Side-chain changes in an antibody Fv against aspartate 1-decarboxylase

The target is aspartate 1-decarboxylase from Bacteroidota, the enzyme that converts aspartate to beta-alanine. The site is an acidic helix together with nearby strands and loops that mix charged and nonpolar side chains.

Target sequence, possibly a single domain of the protein: MLIQLLRTKIQQLVVSESSISYPGSIALPDELIEAAGLRLFELVHVNNATNGNRIITYVVRSKNEGLVTVNGAASKLFNKGDLIHVLAFGYFTEEDAVGFEPRIIYADAENRLIEAKTYAF

Starting Fv: VH: EVQLVQSGAEVKKPGSSVKVSCKASGGSFNKYGYSWVRQAPGQGLEWMGGIVPRFGWTNYAQKFQGRVTITADESTSTAYMELSSLRSEDTAVYYCARARPYAMSSDFGSWGQGTLVTVSS VL: NFMLTQPHSVSESPGKTVTISCTRSSGSIDDSLIYWYQQRPGSAPTTVIYRLNKRPSGVPDRFSGSIDSSSNSASLTISGLKTEDEADYYCQSKDFDVHSGVFGGGTKLTVL

The two are predicted to dock like this:
Amino acid sequence: MLIQLLRTKIQQLVVSESSISYPGSIALPDELIEAAGLRLFELVHVNNATNGNRIITYVVRSKNEGLVTVNGAASKLFNKGDLIHVLAFGYFTEEDAVGFEPRIIYADAENRLIEAKTYAF
Amino acid sequence: EVQLVQSGAEVKKPGSSVKVSCKASGGSFNKYGYSWVRQAPGQGLEWMGGIVPRFGWTNYAQKFQGRVTITADESTSTAYMELSSLRSEDTAVYYCARARPYAMSSDFGSWGQGTLVTVSS
Amino acid sequence: NFMLTQPHSVSESPGKTVTISCTRSSGSIDDSLIYWYQQRPGSAPTTVIYRLNKRPSGVPDRFSGSIDSSSNSASLTISGLKTEDEADYYCQSKDFDVHSGVFGGGTKLTVL
């Protein structure tokens, strides 16, 4: 049996722009995509820590460092300056799930990579 | 200002394995990515894989999947690359390179001096 | 997965300007981060351009990087060419689908 676990999370991103006129997606800086181990077009959940809204969308590359953009109709749930988390999940056998530790990526207020951690104690 | 010093040249027989070391000094070790790039005589650069020592995160190029193992020892600030089932076309100079924090495949700021591995019978 | 194609060799006289191209086979160059490395004979590579057009400390401003969308290529331009610029030059881009580093085939620059 496969179970779904958190594979990676990017914490405390600041929405730089939201735009209804672009195709639905979340645009993330390359350094965050790489550190998180995300693939292009990977399904992600985006939680708005500012207002409690949540969407499911896919990852595209931002063309600029520090630029995080929520695009498409979902952009109505996000305002510039909102704090968000981006979560990706993976499917694991129960055996592979034992001792698995997700990547937790932290960014600063300019959406620049600060550090990575696991849920290690 | 970080220096990467690699182990010395090796001569190996076909079917054997080689393990090349890369010691980092003069800077932080465990949060940076360390990659291995090889160059056969008269040929270009080829990325093999990398590691982020802090968490043991690894990626391997598909060509080397199953033959390459990349490890690190935080206590000695040393990354290792082991290539198994050696063939004559594995004769190359093997470089280690340091990527930016939590990344492995590009943005190499420092390179080791290279380690010549010769595979001959 | 994509390839980066470079000319095998280029040559130019001291004081002149040379441009080395790096053409992406599939997918858009406009969405690529491009890195350029210099390798002198017998030496390890060194970075001369990162993230398309940025220079590391110590790299002269006569080295510059650019993109040409119409040819789907990036370019390394070296102005005021010096004999010490004679080296092999490699472009690189990240493949974000599999998180691998893709190198171009390399270009031998001869300064005559």
């Amino acid at each position: 049996m496969l179970i779904q676990l958190l594979r990676t999370k990017i914490q405390q991103l600041v929405v730089s722009e939201s735009s209804i006129s672009y195709p639905g997606s979340i645009a993330l800086p390359d350094e965050l995509i790489e550190a998180a181990g995300l693939r292009l077009f990977e399904l992600v959940h985006v939680n708005n820590a500012t207002n409690g809204n949540r969407i499911i969308t896919y990852v595209v590359r931002s063309k600029n460092e520090g630029l995080v953009t929520v695009n498409g109709a979902a952009s109505k749930l996000f305002n510039k300056g909102d704090l968000i988390h981006v979560l990706a999940f993976g499917y694991f056998t129960e055996e592979d799930a034992v001792g698995f530790e997700p990547r937790i990526i932290y960014a600063d207020a300019e959406n620049r990579l600060i550090e990575a951690k696991t849920y290690a104690f | 200002e970080v220096q990467l010093v690699q182990s010395g040249a090796e001569v190996k027989k076909p079917g054997s394995s080689v393990k090349v070391s890369c010691k980092a000094s003069g800077g932080s070790f465990n949060k940076y990515g360390y990659s291995w790039v090889r160059q056969a005589p008269g040929q270009g650069l080829e990325w093999m894989g990398g590691i982020v020592p802090r968490f043991g995160w690894t990626n391997y190029a598909q060509k080397f999947q199953g033959r390459v193992t990349i490890t690190a020892d935080e206590s000695t600030s040393t990354a290792y690359m082991e290539l198994s089932s050696l063939r004559s076309e594995d004769t190359a100079v093997y470089y280690c390179a340091r990527a930016r924090p939590y990344a492995m495949s590009s943005d190499f700021g420092s390179w080791g001096q290279g380690t010549l591995v010769t595979v001959s019978s | 997965n994509f390839m980066l194609t470079q000319p095998h060799s280029v040559s130019e006289s001291p004081g002149k300007t040379v441009t080395i191209s790096c053409t992406r086979s599939s997918g858009s160059i406009d969405d690529s981060l491009i890195y350029w490395y210099q390798q002198r004979p017998g030496s390890a590579p060194t970075t001369v351009i990162y993230r398309l057009n940025k220079r590391p400390s110590g790299v002269p401003d006569r080295f510059s990087g650019s993109i040409d969308s119409s040819s789907n290529s990036a370019s390394l331009t070296i102005s005021g060419l010096k004999t010490e610029d004679e080296a092999d030059y490699y472009c690189q881009s990240k493949d974000f689908d599999v998180h691998s580093g893709v190198f171009g085939g390399g270009t031998k620059l001869t300064v005559l």

Antibody residues carry H: or L: for the heavy or light chain and are numbered sequentially along each chain, while target residues have no prefix. Every structure here, and every gain, loss or tie, is a computational estimate rather than a measurement. Each candidate is made from the running best and compared with it, beginning with the starting Fv.

L:D31->L, in CDR-L1, is predicted to bind about as well as the start. The aspartate makes a salt bridge with K63 and a backbone hydrogen bond to R61. Leucine keeps only the backbone bond, which suggests that the salt bridge contributes little. The aspartate stays.

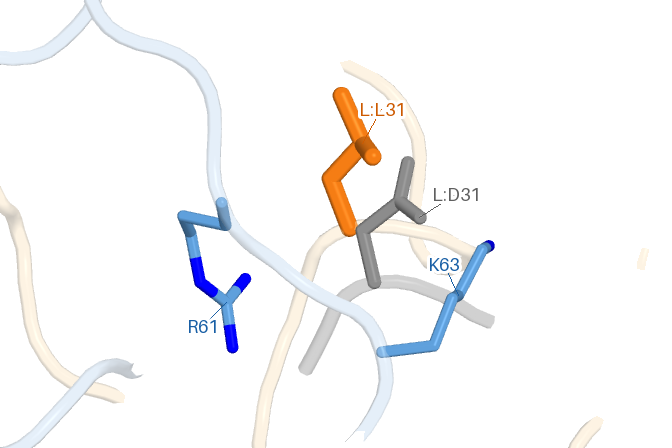
L:D31->L beside R61 and K63, with the old side chain in gray, the new one in orange and target residues in blue. Dashes in these pictures mark polar contacts in a single prediction; the discussion ignores those that don't recur across predictions.

H:F55->K, in CDR-H2, is computed to be strongly unfavorable and is dropped. The phenylalanine lies against A116, K117 and T118, whereas the lysine variant cannot be placed reliably on the target. There are thus no new contacts to inspect, but replacing a nonpolar ring with a positive charge near K117 is a plausible cause.

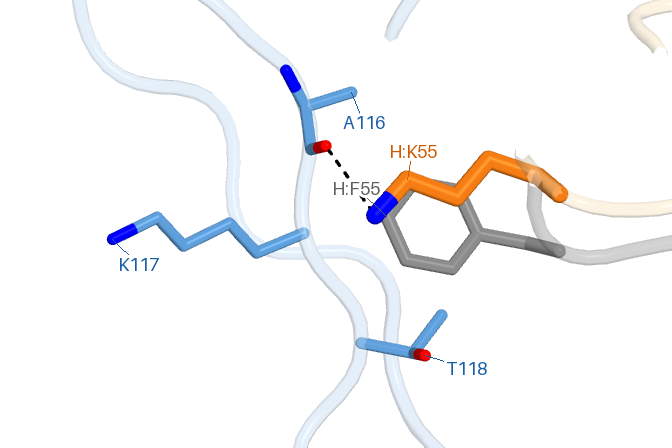
H:F55->K with target residues A116, K117 and T118.

H:A103->L, in CDR-H3, is expected to enhance affinity and becomes the running best. Alanine touches only E34, while leucine reaches A35 as well. H:S105 also gains a backbone hydrogen bond to E34, and H:R100 stops packing against E31. The longer nonpolar side chain probably helps by covering more of the helix.

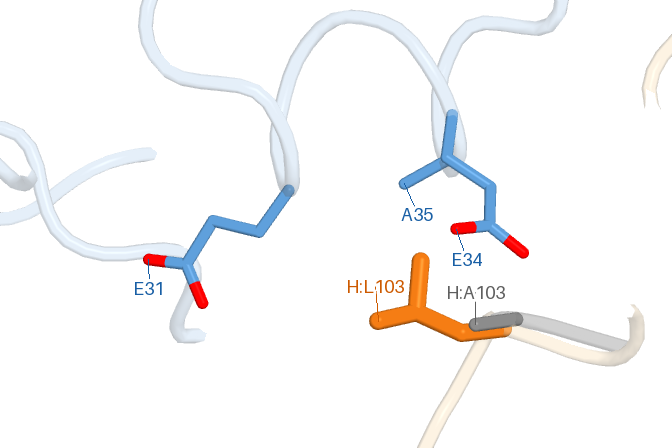
H:A103->L with target residues E31, E34 and A35.

With H:W57->E, in CDR-H2, the Fv is predicted to bind worse, so the tryptophan stays. Its ring rests on R103 and A116, and glutamate exchanges that packing for a salt bridge with R103. Nearby, H:Y102 loses a hydrogen bond to E115, while H:R54 gains one to the backbone of A116. The new charge pair apparently cannot replace a broad aromatic surface.

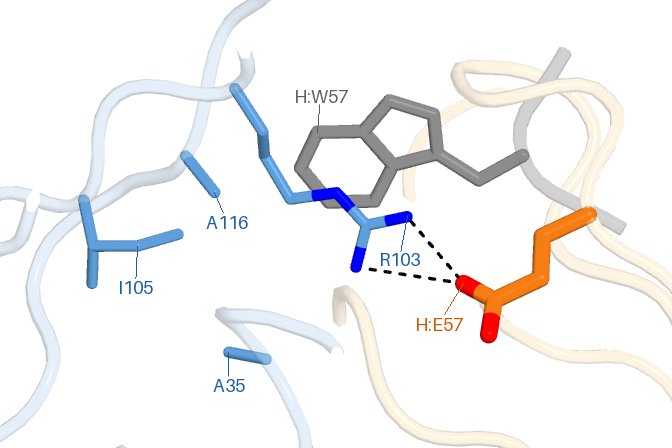
H:W57->E with target residues A35, R103, I105 and A116.

L:K94->R, in CDR-L3, is computed to be neutral and is not kept. Both side chains lie against E34 and form a salt bridge with it, so either cation seems to suit this spot. L:R51 also ceases to sit near the like-charged R112, with no evident benefit.

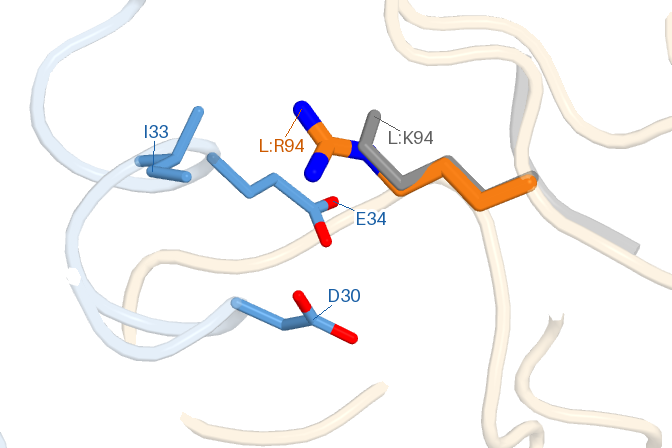
L:K94->R with target residues D30, I33 and E34.

For H:R54->T, in CDR-H2, predicted binding is essentially unchanged, and the arginine remains. Its salt bridge with E115 disappears, and threonine only grazes A116, K117 and T118. H:F55 moves from K117 and T118 toward R103 and I105, H:W57 leaves A116, and L:K54 pairs with E65. Either the original bridge is worth little or these rearrangements offset its loss.

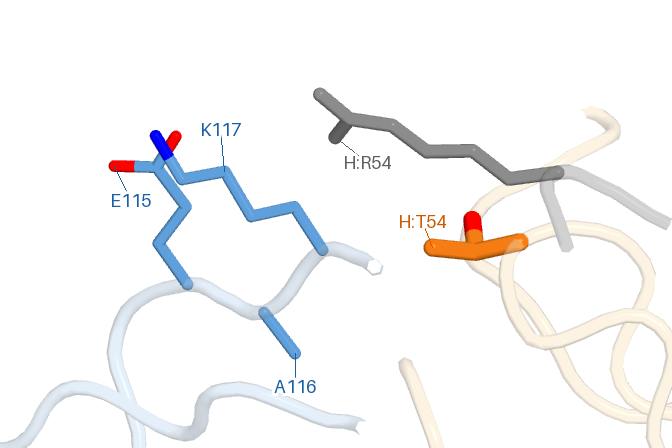
H:R54->T with target residues E115, A116 and K117.

H:S105->D, in CDR-H3, is expected to reduce affinity and is set aside. Serine hydrogen-bonds to E34 through both its backbone and its hydroxyl, while aspartate holds no lasting contact with the target. The likely problem is that a hydrogen-bond donor has become a negative charge beside a glutamate.

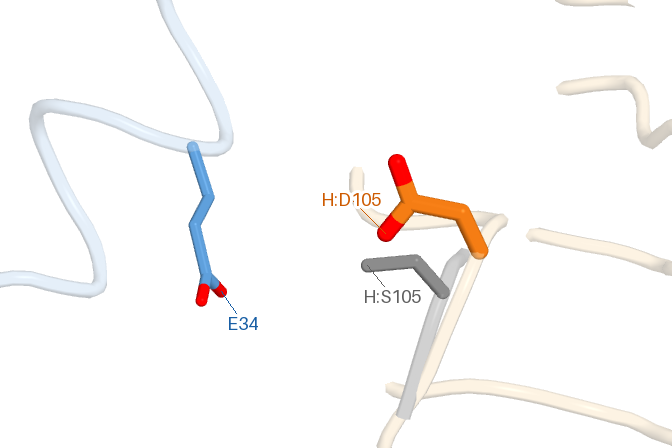
H:S105->D with target residue E34.

L:D31->P makes little difference to predicted binding and is not carried forward. Proline loses the backbone hydrogen bond to R61 and has no stable contact of its own. L:D30 now forms a salt bridge with R61, though it also comes near the target's like-charged D30. L:L33 leaves D30 and L:H99 meets E34, so gains and losses may roughly cancel.

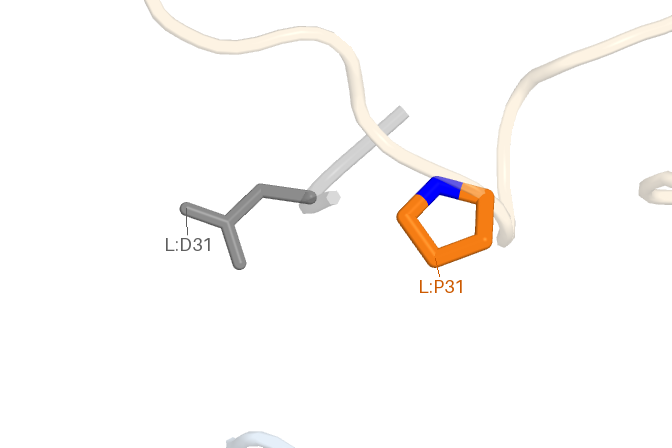
L:D31->P, with the old binder laid onto the new pose and no target residue near enough to draw.

The candidate with H:W57->L is predicted to bind far worse and is discarded. Tryptophan covers R103 and A116, but with leucine no dependable model of the complex emerges, so contacts cannot explain the size of the drop. Since glutamate also does poorly here, the position seems to need the size or flat shape of the indole ring, which nonpolar character alone does not supply.

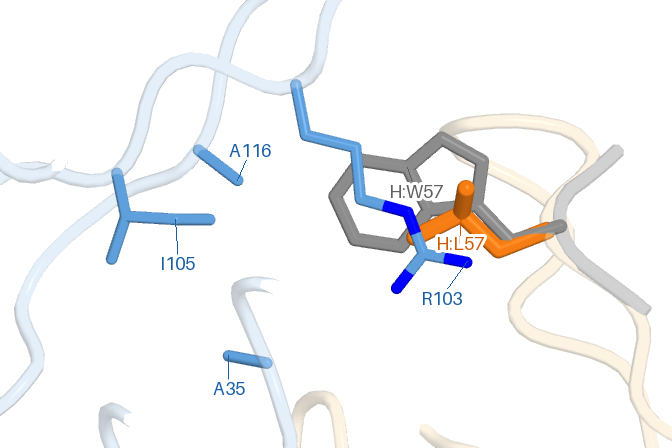
H:W57->L, laid onto the earlier design's pose, with target residues A35, R103, I105 and A116.

H:L103->Q is computed to be unfavorable, so leucine is retained. Where leucine covers E34 and A35, glutamine lies against E31 and E34 and hydrogen-bonds to the backbone of E31. Like alanine, it lacks the A35 contact. This suggests that nonpolar bulk against the helix is worth more here than an added hydrogen bond, whose polar groups must first shed water.

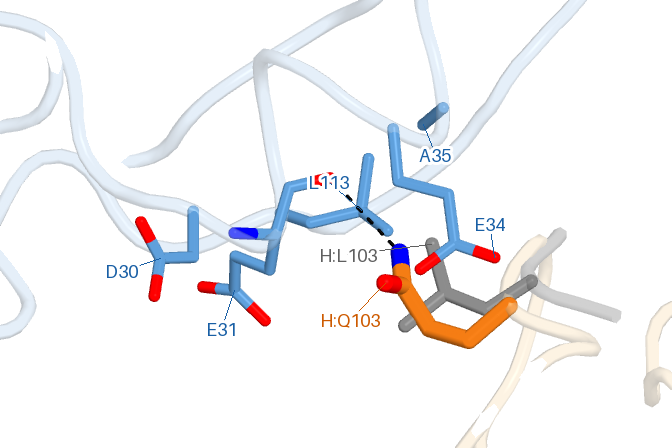
H:L103->Q with target residues D30, E31, E34, A35 and L113.

L:F96->Y, in CDR-L3, is computed to be favorable and joins H:L103 in the running best. Phenylalanine sits among D30, I33, L40 and R61, and tyrosine keeps all of these except I33. The gains appear elsewhere: L:K94 forms a salt bridge with D30, L:K54 forms one with E65, and H:L103 reaches L113. The ring's own contacts do not account for the improvement, though a hydroxyl may suit this partly charged patch and let neighboring residues settle more closely.

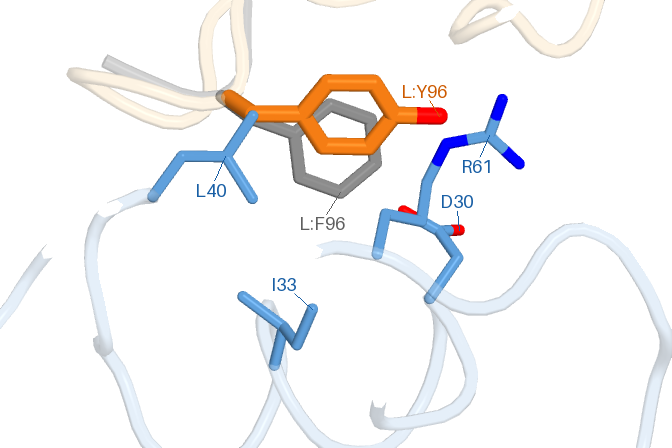
L:F96->Y with target residues D30, I33, L40 and R61.

L:S32->Y, in CDR-L1, is expected to leave affinity about where it is, and the serine stays. Serine just brushes R61, whereas tyrosine lies against L40. L:L33 picks up R61 and L:Y96 picks up I33, but H:L103 loses L113. There is evidently room for a large ring here, without a net reward for filling it.

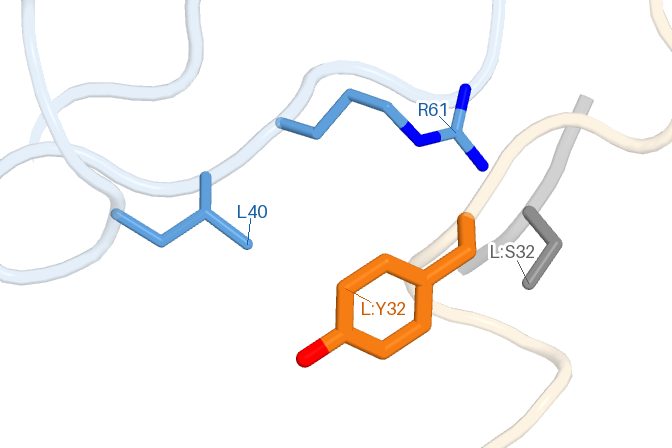
L:S32->Y with target residues L40 and R61.

With H:F55->V, the Fv is predicted to bind much as before, so phenylalanine is kept. Valine only skims A116, K117 and T118, the residues the ring covers. H:W57 gains A35 and H:R100 pairs with E65, while L:K54 loses E65 and H:L103 loses L113. Set beside the lysine result, this suggests that the ring is dispensable and that lysine's charge or length is what the position cannot accept.

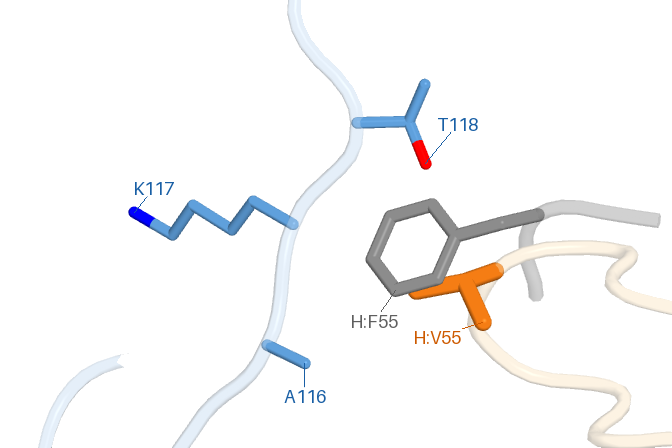
H:F55->V with target residues A116, K117 and T118.

The computed effect of L:K94->Y is neutral, and the running best keeps its lysine. Salt bridges with D30 and E34 give way to a ring resting on E34. L:Y96 gains I33, while H:M104 and H:S105 lose their backbone hydrogen bonds to E34. The contacts do not readily explain why these losses cost so little, but a positive charge appears optional here.

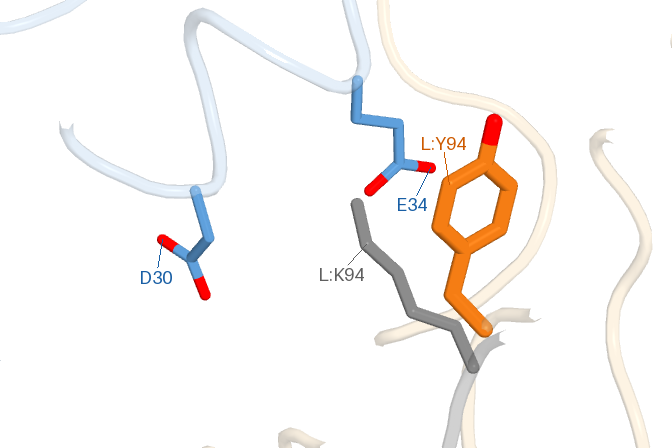
L:K94->Y with target residues D30 and E34.

H:R100->S, in CDR-H3, is expected neither to enhance nor to reduce affinity appreciably, and is not adopted. Arginine forms a salt bridge with E31 but also sits close to the positive R112. Serine makes no persistent contact, so an attraction and a repulsion vanish together and may offset each other. Packing shifts elsewhere are similarly mixed, with L:Y96 exchanging D30 for I33.

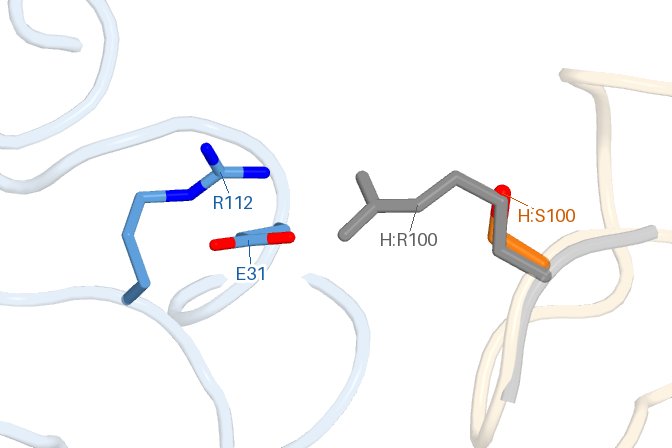
H:R100->S with target residues E31 and R112.

H:P101->R, in CDR-H3, is predicted to bind better and becomes the running best. Proline hardly reaches L113, whereas arginine lies against E31, E65 and R112 and forms salt bridges with both glutamates. Pairing with two acids plausibly outweighs the like charge of R112. The pose also shifts: H:R100 gives up its bridge with E31, H:R54 hydrogen-bonds to the backbone of I114, and H:F55 moves from K117 and T118 to L113 and E115. Some of the benefit may therefore come from this reseating, or from freeing the loop of proline's backbone constraint.

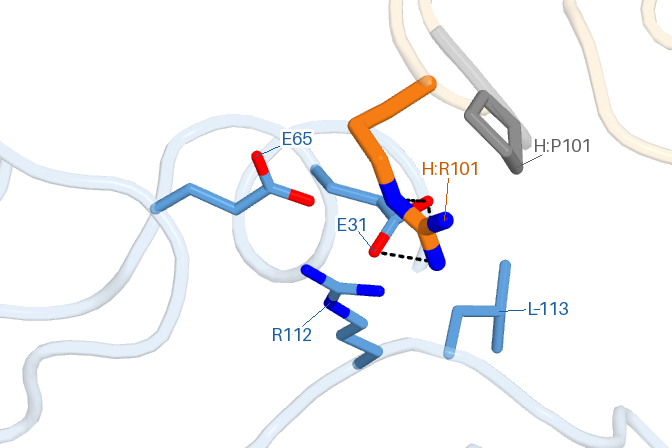
H:P101->R, with the old binder laid onto the new pose, beside target residues E31, E65, R112 and L113.

The best design overall is H:A103->L/L:F96->Y/H:P101->R. It is predicted to bind far better than the starting Fv, and its interface is modelled with confidence.

Final Fv: VH: EVQLVQSGAEVKKPGSSVKVSCKASGGSFNKYGYSWVRQAPGQGLEWMGGIVPRFGWTNYAQKFQGRVTITADESTSTAYMELSSLRSEDTAVYYCARARRYLMSSDFGSWGQGTLVTVSS VL: NFMLTQPHSVSESPGKTVTISCTRSSGSIDDSLIYWYQQRPGSAPTTVIYRLNKRPSGVPDRFSGSIDSSSNSASLTISGLKTEDEADYYCQSKDYDVHSGVFGGGTKLTVL

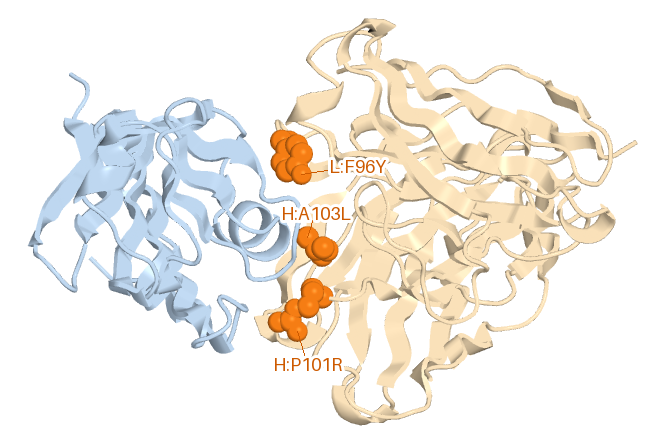
The whole final complex, with the target in pale blue, the binder in pale orange and the side chains that differ from the start as orange spheres.

Against this target, the predictions favor a binder that meets the acidic helix with both nonpolar packing and complementary polar groups. In CDR-H3, that means leucine over alanine or glutamine at H:103, which lies on D30, E31 and E34 in the final pose, and arginine at H:101 to bridge E31 and E65. Backbone hydrogen bonds from H:Y102 to E31 and from H:M104 to E34 complete the loop's contact with the helix.

Aromatic rings are favored at two flanking positions. Tryptophan at H:57 spans A35, R103, I105, L113 and A116, and tyrosine at L:96 sits among D30, I33, L40 and R61, hydrogen-bonding to D30 in the final model. H:55 accepts either phenylalanine or valine, both nonpolar. L:31, L:32, L:94, H:54 and H:100 tolerate the replacements tried, even several that remove a salt bridge, so a modelled charge pair is not by itself a sign of an important position.

The changes the predictions disfavor are lysine at H:55, aspartate at H:105 near E34, glutamine at H:103, and glutamate or leucine in place of the tryptophan at H:57.